Nanobody design review for a lipocalin-like domain-containing protein from Pseudomonadota

Target sequence: MTLVGAWLVDETDELALARLGNVLLEFDESGGLRYTIREHDKRQIINLRYRVEGSTIVTDQPSAPQVERTQFSFAEDGVLTLAFGGIPYRFVRAPGS

Starting nanobody: QVQLQESGGGLVQAGGSLRLSCAASGRTLRIYAVGWFRQAPGKEREFVATIVLVDGKTYYTDSVKGRFTISRDNAKNTVYLQMNSLKPDDTAVYYCAARLHPFRTGYTERSFDYWGQGTQVTVSS

A model of the two together, with the target as the first chain:
Amino acid sequence: MTLVGAWLVDETDELALARLGNVLLEFDESGGLRYTIREHDKRQIINLRYRVEGSTIVTDQPSAPQVERTQFSFAEDGVLTLAFGGIPYRFVRAPGS
Amino acid sequence: QVQLQESGGGLVQAGGSLRLSCAASGRTLRIYAVGWFRQAPGKEREFVATIVLVDGKTYYTDSVKGRFTISRDNAKNTVYLQMNSLKPDDTAVYYCAARLHPFRTGYTERSFDYWGQGTQVTVSS
Repeated sequence: MTLVGAWLVDETDELALARLGNVLLEFDESGGLRYTIREHDKRQIINLRYRVEGSTIVTDQPSAPQVERTQFSFAEDGVLTLAFGGIPYRFVRAPGS
Repeated sequence: QVQLQESGGGLVQAGGSLRLSCAASGRTLRIYAVGWFRQAPGKEREFVATIVLVDGKTYYTDSVKGRFTISRDNAKNTVYLQMNSLKPDDTAVYYCAARLHPFRTGYTERSFDYWGQGTQVTVSS
């Protein structure tokens, strides 16, 4: 299982939809992470850098010594779980990714 | 683009109260967290308070704990900072800031993506 690729909020995770909305995550092989919030005809794109340390996504900021960390896991069905603020949210691999 | 507008600043005597407002406008989607920072003349901008909008959790710097309250009004999509028992040391320009995603955490300027222009709070002795 690998993070690389595109992930969408799992439509069956009602909490994730209510709190995060229709989010697309794109992890590339070069350490780029694109976070896209999609609602109707609006999009907002946020670009981050990431690396993986065990079961943790570490996002570094270019101008900060601070290290941001997110726990992740893969379920047996291939669903990605990301813990934000200690709350697990489910993501499914986007079609064709 | 998200635009943030602070309001409610002004001149107040020590021991008084003010309520600051932070309203988001423009092409606003989802905001994950809103914070307040302040900067006094000759000092670094410092964290005051934050609210994580998705779960309602709040955090405060020690010097304002018990005196300041951050809250939200879901009906108006507005975040407030109620400042009570104001001291001359609270004199500063107050900024609201927004983070749109959950990956960055913490209480620093670098944890927030969008910033307002600031509102002056002056507490006279």

The nanobody's CDR3 began against the target's strands, around Y35, L48, T70 and F84, and reached the polar stretch from Q61 to E68. CDR1 lay near target A18 to G21 and I37 to Q44, while CDR2 met target R19. Numbering is sequential along each chain and follows no antibody scheme. All structures and effects were computed, and none was measured by experiment. Each round mutated the parent, meaning the best nanobody up to that point.

In round 1, the R27K, D55S and S111V mutations were predicted to loosen binding. In CDR1, R27 had rested on target K42, whereas the lysine only grazed target E39. S55 in CDR2 settled against target G85, and V111 in CDR3 lost a faint contact with target Q66. The pose shifted and binder L29 left target I37, K42 and R43, which may explain the loss. The starting design remained the parent.

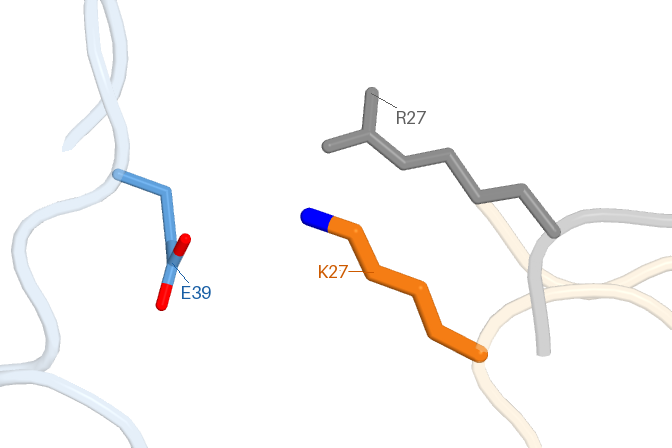
R27K near target E39, with the old binder laid onto the new pose, the old side chain gray, the new one orange and target residues blue. Only one of the repeated predictions is pictured each time, with dashes for its possible hydrogen bonds; the text goes by what most predictions agree on, which may be fewer bonds.

In round 2, the H101N and Y107N variant engaged the target more strongly than the parent in the model. In CDR3, H101 had packed against target Y35, I46 and L48. The smaller asparagine kept I46 and hydrogen-bonded to target Q61, while binder R104 gained bonds to Q61 and the target A64 backbone. Position 107 lost only a marginal contact, so the new polar network was the likelier cause. Both mutations were kept.

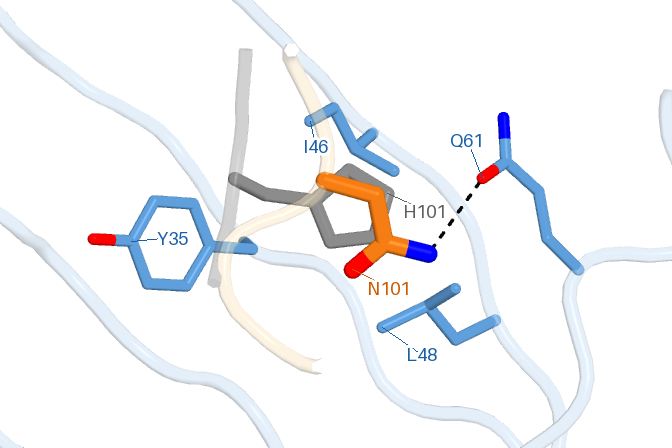
H101N with target Y35, I46, L48 and Q61.

In round 3, the binder with Y32R and D113F was expected to bind far less avidly than the parent. Y32 in CDR1 had packed on target L20 and hydrogen-bonded to target Y35. Arginine barely reached target L20 and F84, and its charge probably suited that nonpolar patch poorly. F113 in CDR3 traded a slight contact with target Q61 for packing on A64. Neither mutation was retained.

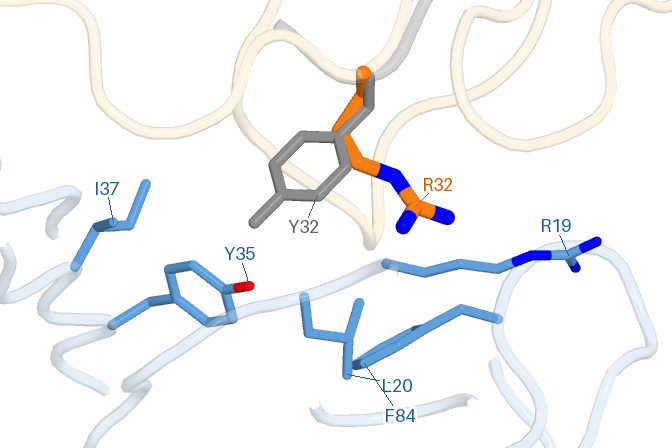
Y32R with target R19, L20, Y35, I37 and F84.

In round 4, P102W, F103L and R110Y, all in CDR3, were expected to weaken binding greatly. No reliable pose emerged, so the new contacts were unknown. In the parent, P102 sat on target Y35 and F84, F103 filled a pocket of target L33, L48, T59, T70 and F84, and R110 bonded to the target P65 backbone. Tryptophan may have crowded the site while leucine underfilled it. The parent stood.

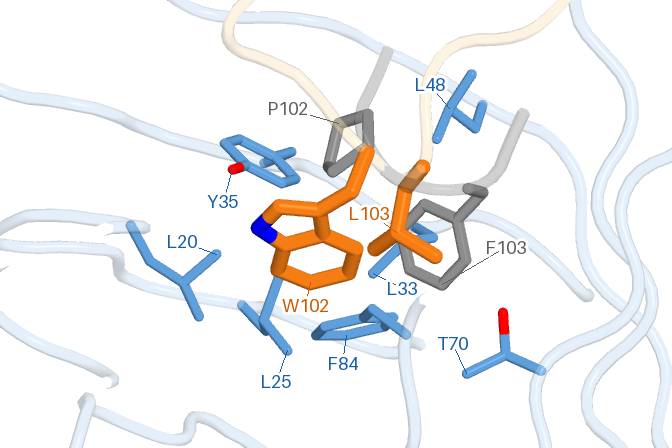
F103L and P102W with target L20, L25, L33, Y35, L48, T70 and F84.

In round 5, introducing I31F and G106S tightened predicted binding. Glycine 106 in CDR3 had made no stable contact, but serine hydrogen-bonded to target Q66 and E68, its small hydroxyl apparently suiting this polar edge. Position 31 in CDR1 made no lasting contact with either side chain, and binder L29 lost some packing. The contacts pointed to the serine, though it was not tested alone. This variant became the parent.

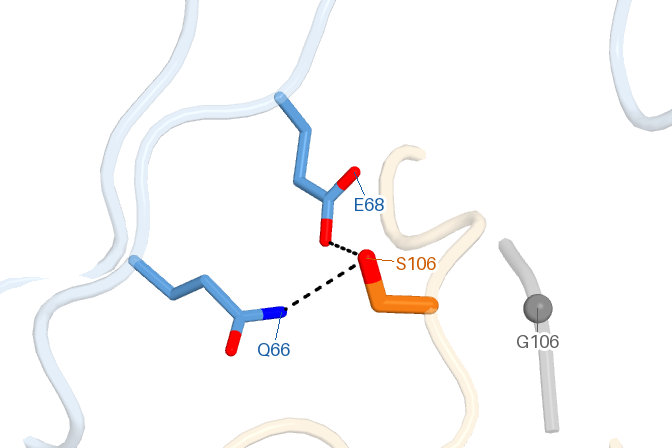
G106S with target Q66 and E68.

In round 6, the R27P and R110E variant was predicted to engage the target less strongly than the parent. R27 had only brushed target K42 and R43, and proline made no steady contact. R110 had bonded to the target P65 backbone and packed on P65 and Q66, whereas glutamate merely lay against target A64. Binder S111 also lost its bond to target Q66. Weaker anchoring on this loop was a plausible cause, and the pair was dropped.

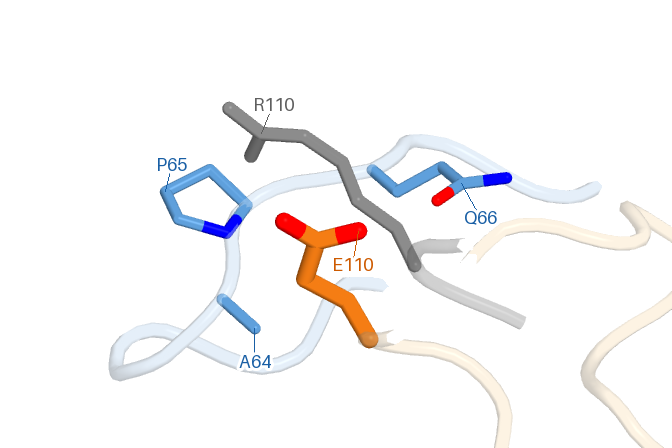
R110E with target A64, P65 and Q66.

In round 7, the binder with R30S and A33T in CDR1 was expected to bind much less avidly. R30 had hydrogen-bonded to the target A18 and R19 backbone and to Q44, and packed on L20 and I37. Serine hardly touched target E39, and position 33 stayed out of contact. Binder V54 also lost its bond to target R19. The contacts gained nearby evidently did not compensate, and the parent was unchanged.

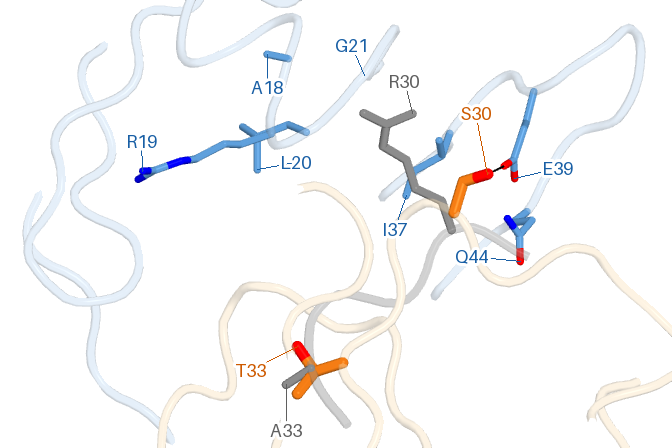
R30S and A33T with target A18, R19, L20, G21, I37, E39 and Q44.

In round 8, R27P, R30S and L53S were expected to improve binding. S30 again gave up the arginine's bonds, but this time the pose shifted. P27 packed on target Q44, binder T28 hydrogen-bonded to target E39, and binder F31 reached target L20. In CDR2, S53 lightly touched target R19 and Y89, where leucine had made no stable contact. R27P and R30S had each appeared in a losing variant, so the gain probably depended on this combination reseating CDR1. All three were carried forward.

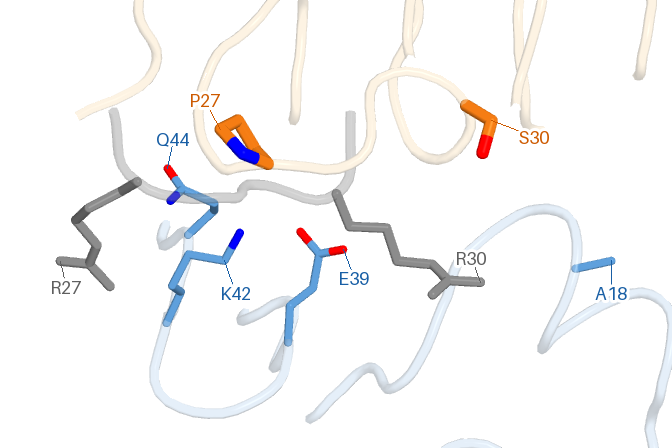
R30S and R27P with target A18, E39, K42 and Q44, the old binder laid onto the new pose.

In round 9, the CDR3 mutations T108G and R110E loosened binding in the model. Glycine lost the threonine's slight contact with target Q66. Glutamate again forfeited the bond to the target P65 backbone, and only skimmed A64 and Q66. Arginine can donate a hydrogen bond to a backbone carbonyl and a carboxylate cannot, which fitted both rounds with R110E. The parent was retained.

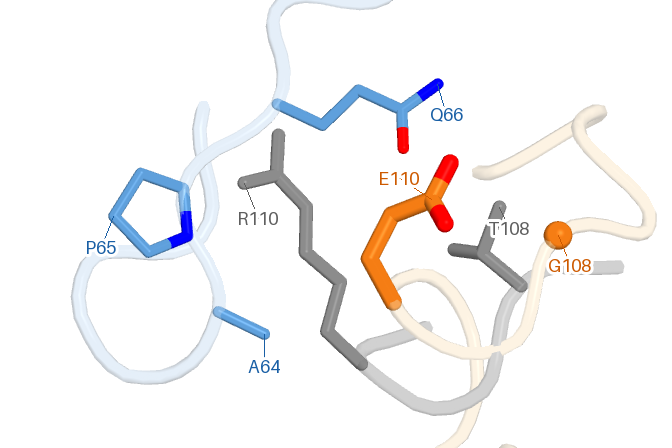
R110E and T108G with target A64, P65 and Q66.

In round 10, the P102V and R104N variant showed far weaker predicted engagement than the parent. Valine kept the proline's contacts with target Y35 and F84 and added L20. R104 had formed a salt bridge with target E68 and bonded to the A64 backbone, while the neutral asparagine instead met target Q61 and Q66. Binder T28 also released target E39. Losing the charge pair or the proline's rigidity could have been responsible, and both mutations were discarded.

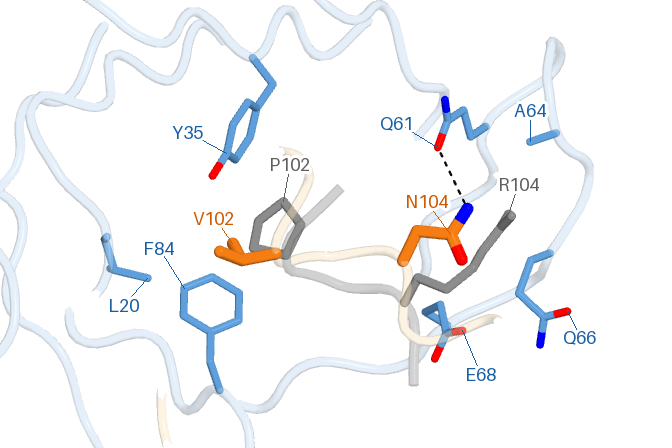
R104N and P102V with target L20, Y35, Q61, A64, Q66, E68 and F84.

In round 11, the binder with F31I and F103M was predicted to bind much less avidly. In the parent's pose, F31 covered target A18, L20, G21, I37 and E39, but isoleucine held none of them. M103 kept target T70 and F84 while losing L33, L48 and T59. Both sites seemed to favor a broad aromatic ring, though their shares of the loss could not be separated. The parent stayed.

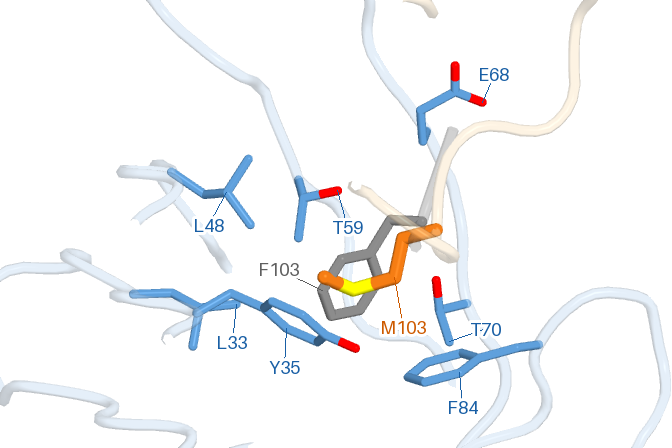
F103M with target L33, Y35, L48, T59, E68, T70 and F84.

In round 12, G26W, F31I and N101M were expected to weaken binding sharply. The model gave no trustworthy pose. In the parent, G26 in CDR1 made a backbone bond to target K42, and N101 bonded to target Q61. Tryptophan may have strained CDR1, methionine lacks the asparagine's amide, and the ring at 31 was again missing. None was adopted.

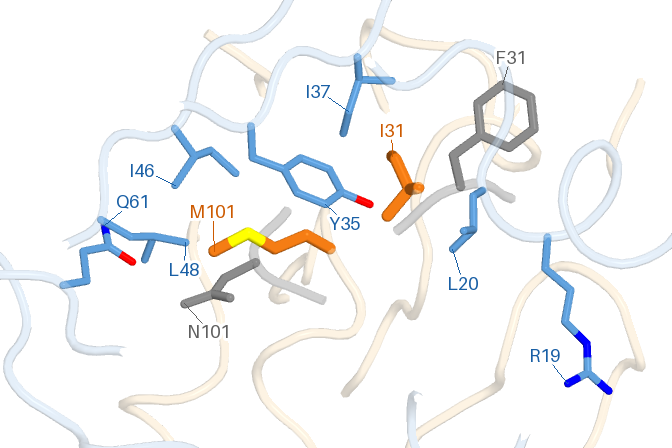
N101M and F31I with target R19, L20, Y35, I37, I46, L48 and Q61.

In round 13, the F31L and Y114F mutations loosened predicted binding. Leucine held target L20 and G21 but lost A18, I37 and E39, suggesting that it covered too little of the patch. Position 114 in CDR3 barely met target Q44 with either ring. Binder R104 also lost its salt bridge to target E68, which may have contributed. The parent was kept.

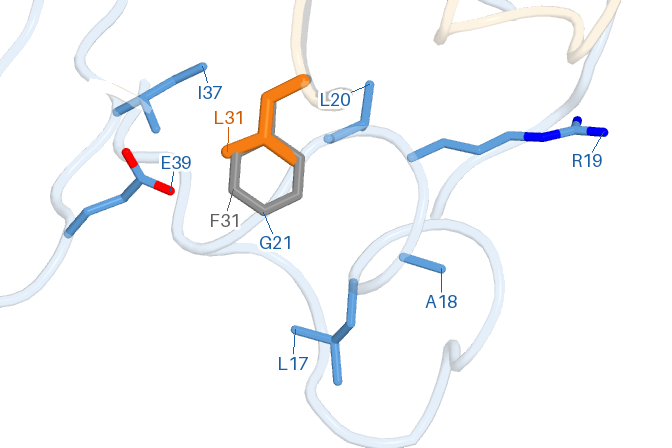
F31L with target L17, A18, R19, L20, G21, I37 and E39.

In round 14, the S53Q and F103I variant was computed to engage the target far less strongly. No dependable pose was found. S53 had only grazed target R19 and Y89, whereas F103 had filled the pocket. Branched isoleucine probably could not match the ring's reach, in line with leucine and methionine, although the larger glutamine may also have interfered. Both were set aside.

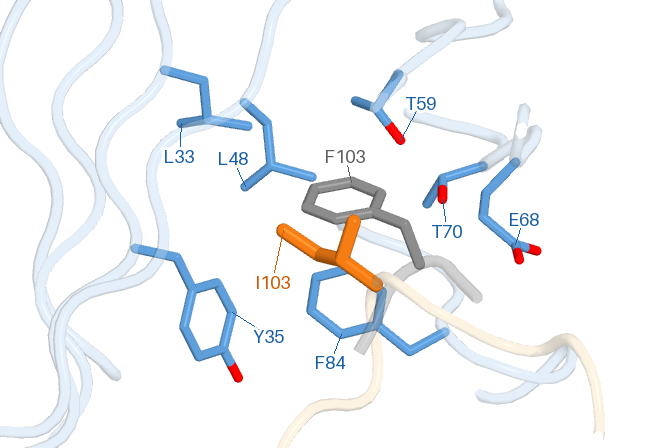
F103I with target L33, Y35, L48, T59, E68, T70 and F84.

In round 15, the binder with P102F and T105R in CDR3 was expected to bind far less avidly. F102 kept target Y35 and F84 and added L20, V23 and a backbone bond to Y35. T105 had bonded to target E68 through its side chain, while arginine held E68 through its own backbone and bonded to the target R69 backbone. Binder D113 lost its bond to target Q61, but these largely richer contacts did not explain the result. The parent remained.

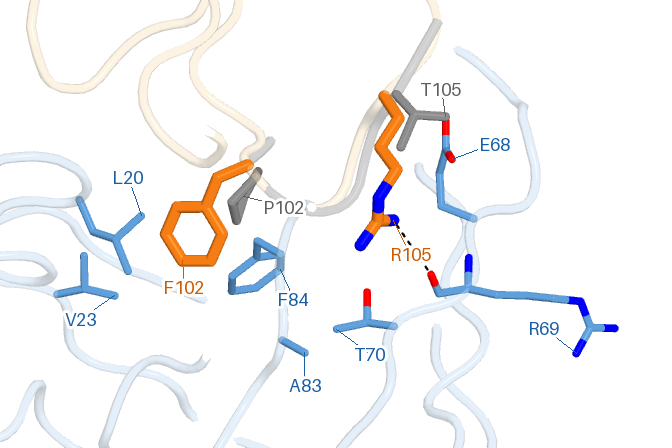
P102F and T105R with target L20, V23, E68, R69, T70, A83 and F84.

In round 16, V54Y and R110L were expected to weaken binding substantially. V54 in CDR2 had packed on target L20 and F84, with a backbone bond to Y89. Tyrosine lay against target R19 and I87 instead, and binder F31 lost target L20, G21 and I37, perhaps displaced by the added bulk. L110 rested on target A64 without the bond to P65. Neither mutation was kept.

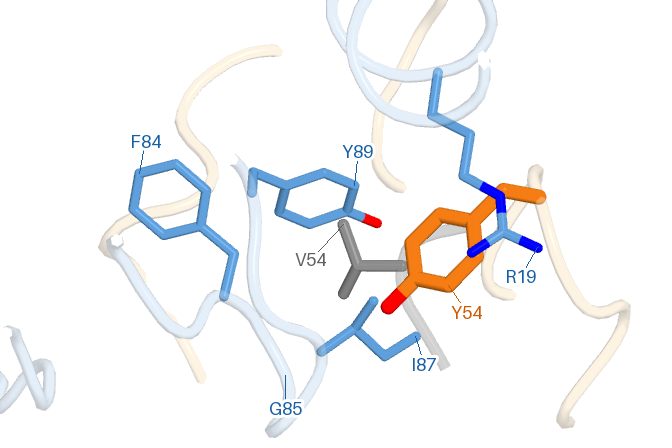
V54Y with target R19, F84, G85, I87 and Y89, the old binder laid onto the new pose.

The best design overall came from round 8 and carried R27P, R30S, I31F, L53S, H101N, G106S and Y107N. Its interface was modelled with confidence, and its predicted binding was far better than that of the starting nanobody.

Final nanobody: QVQLQESGGGLVQAGGSLRLSCAASGPTLSFYAVGWFRQAPGKEREFVATIVSVDGKTYYTDSVKGRFTISRDNAKNTVYLQMNSLKPDDTAVYYCAARLNPFRTSNTERSFDYWGQGTQVTVSS

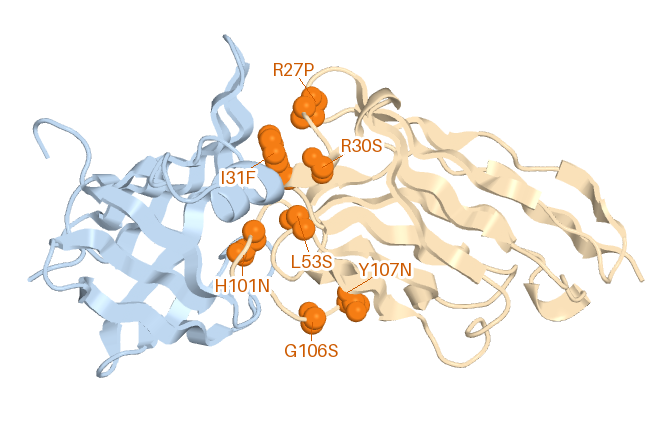
The whole final complex, with the target pale blue, the binder pale orange and side chains that differ from the start as orange spheres.

Mutations were always tested in groups, so preferences at single positions remain inferences. The predictions favored a nonpolar core with binder F103 in the pocket of target L33, L48, T59, T70 and F84, and a compact proline at 102 against target Y35 and F84. Beside it they favored F31 spread over the patch around target L20 and I37, Y32 next to it, and a small hydrophobic residue at 54. In that pose, binder P27 packed on target Q44 and binder T28 bonded to target E39, with serines at 30 and 53.

Along the target's polar edge, the predictions favored hydrogen-bonding partners: binder N101 and D113 for Q61, S106 for Q66, T105 and a positively charged R104 for E68, and R110 for the P65 backbone. They disfavored variants with aliphatic replacements for F31 or F103, added bulk at 54 or 102, arginine at 32, or the loss of arginine at 104 or 110.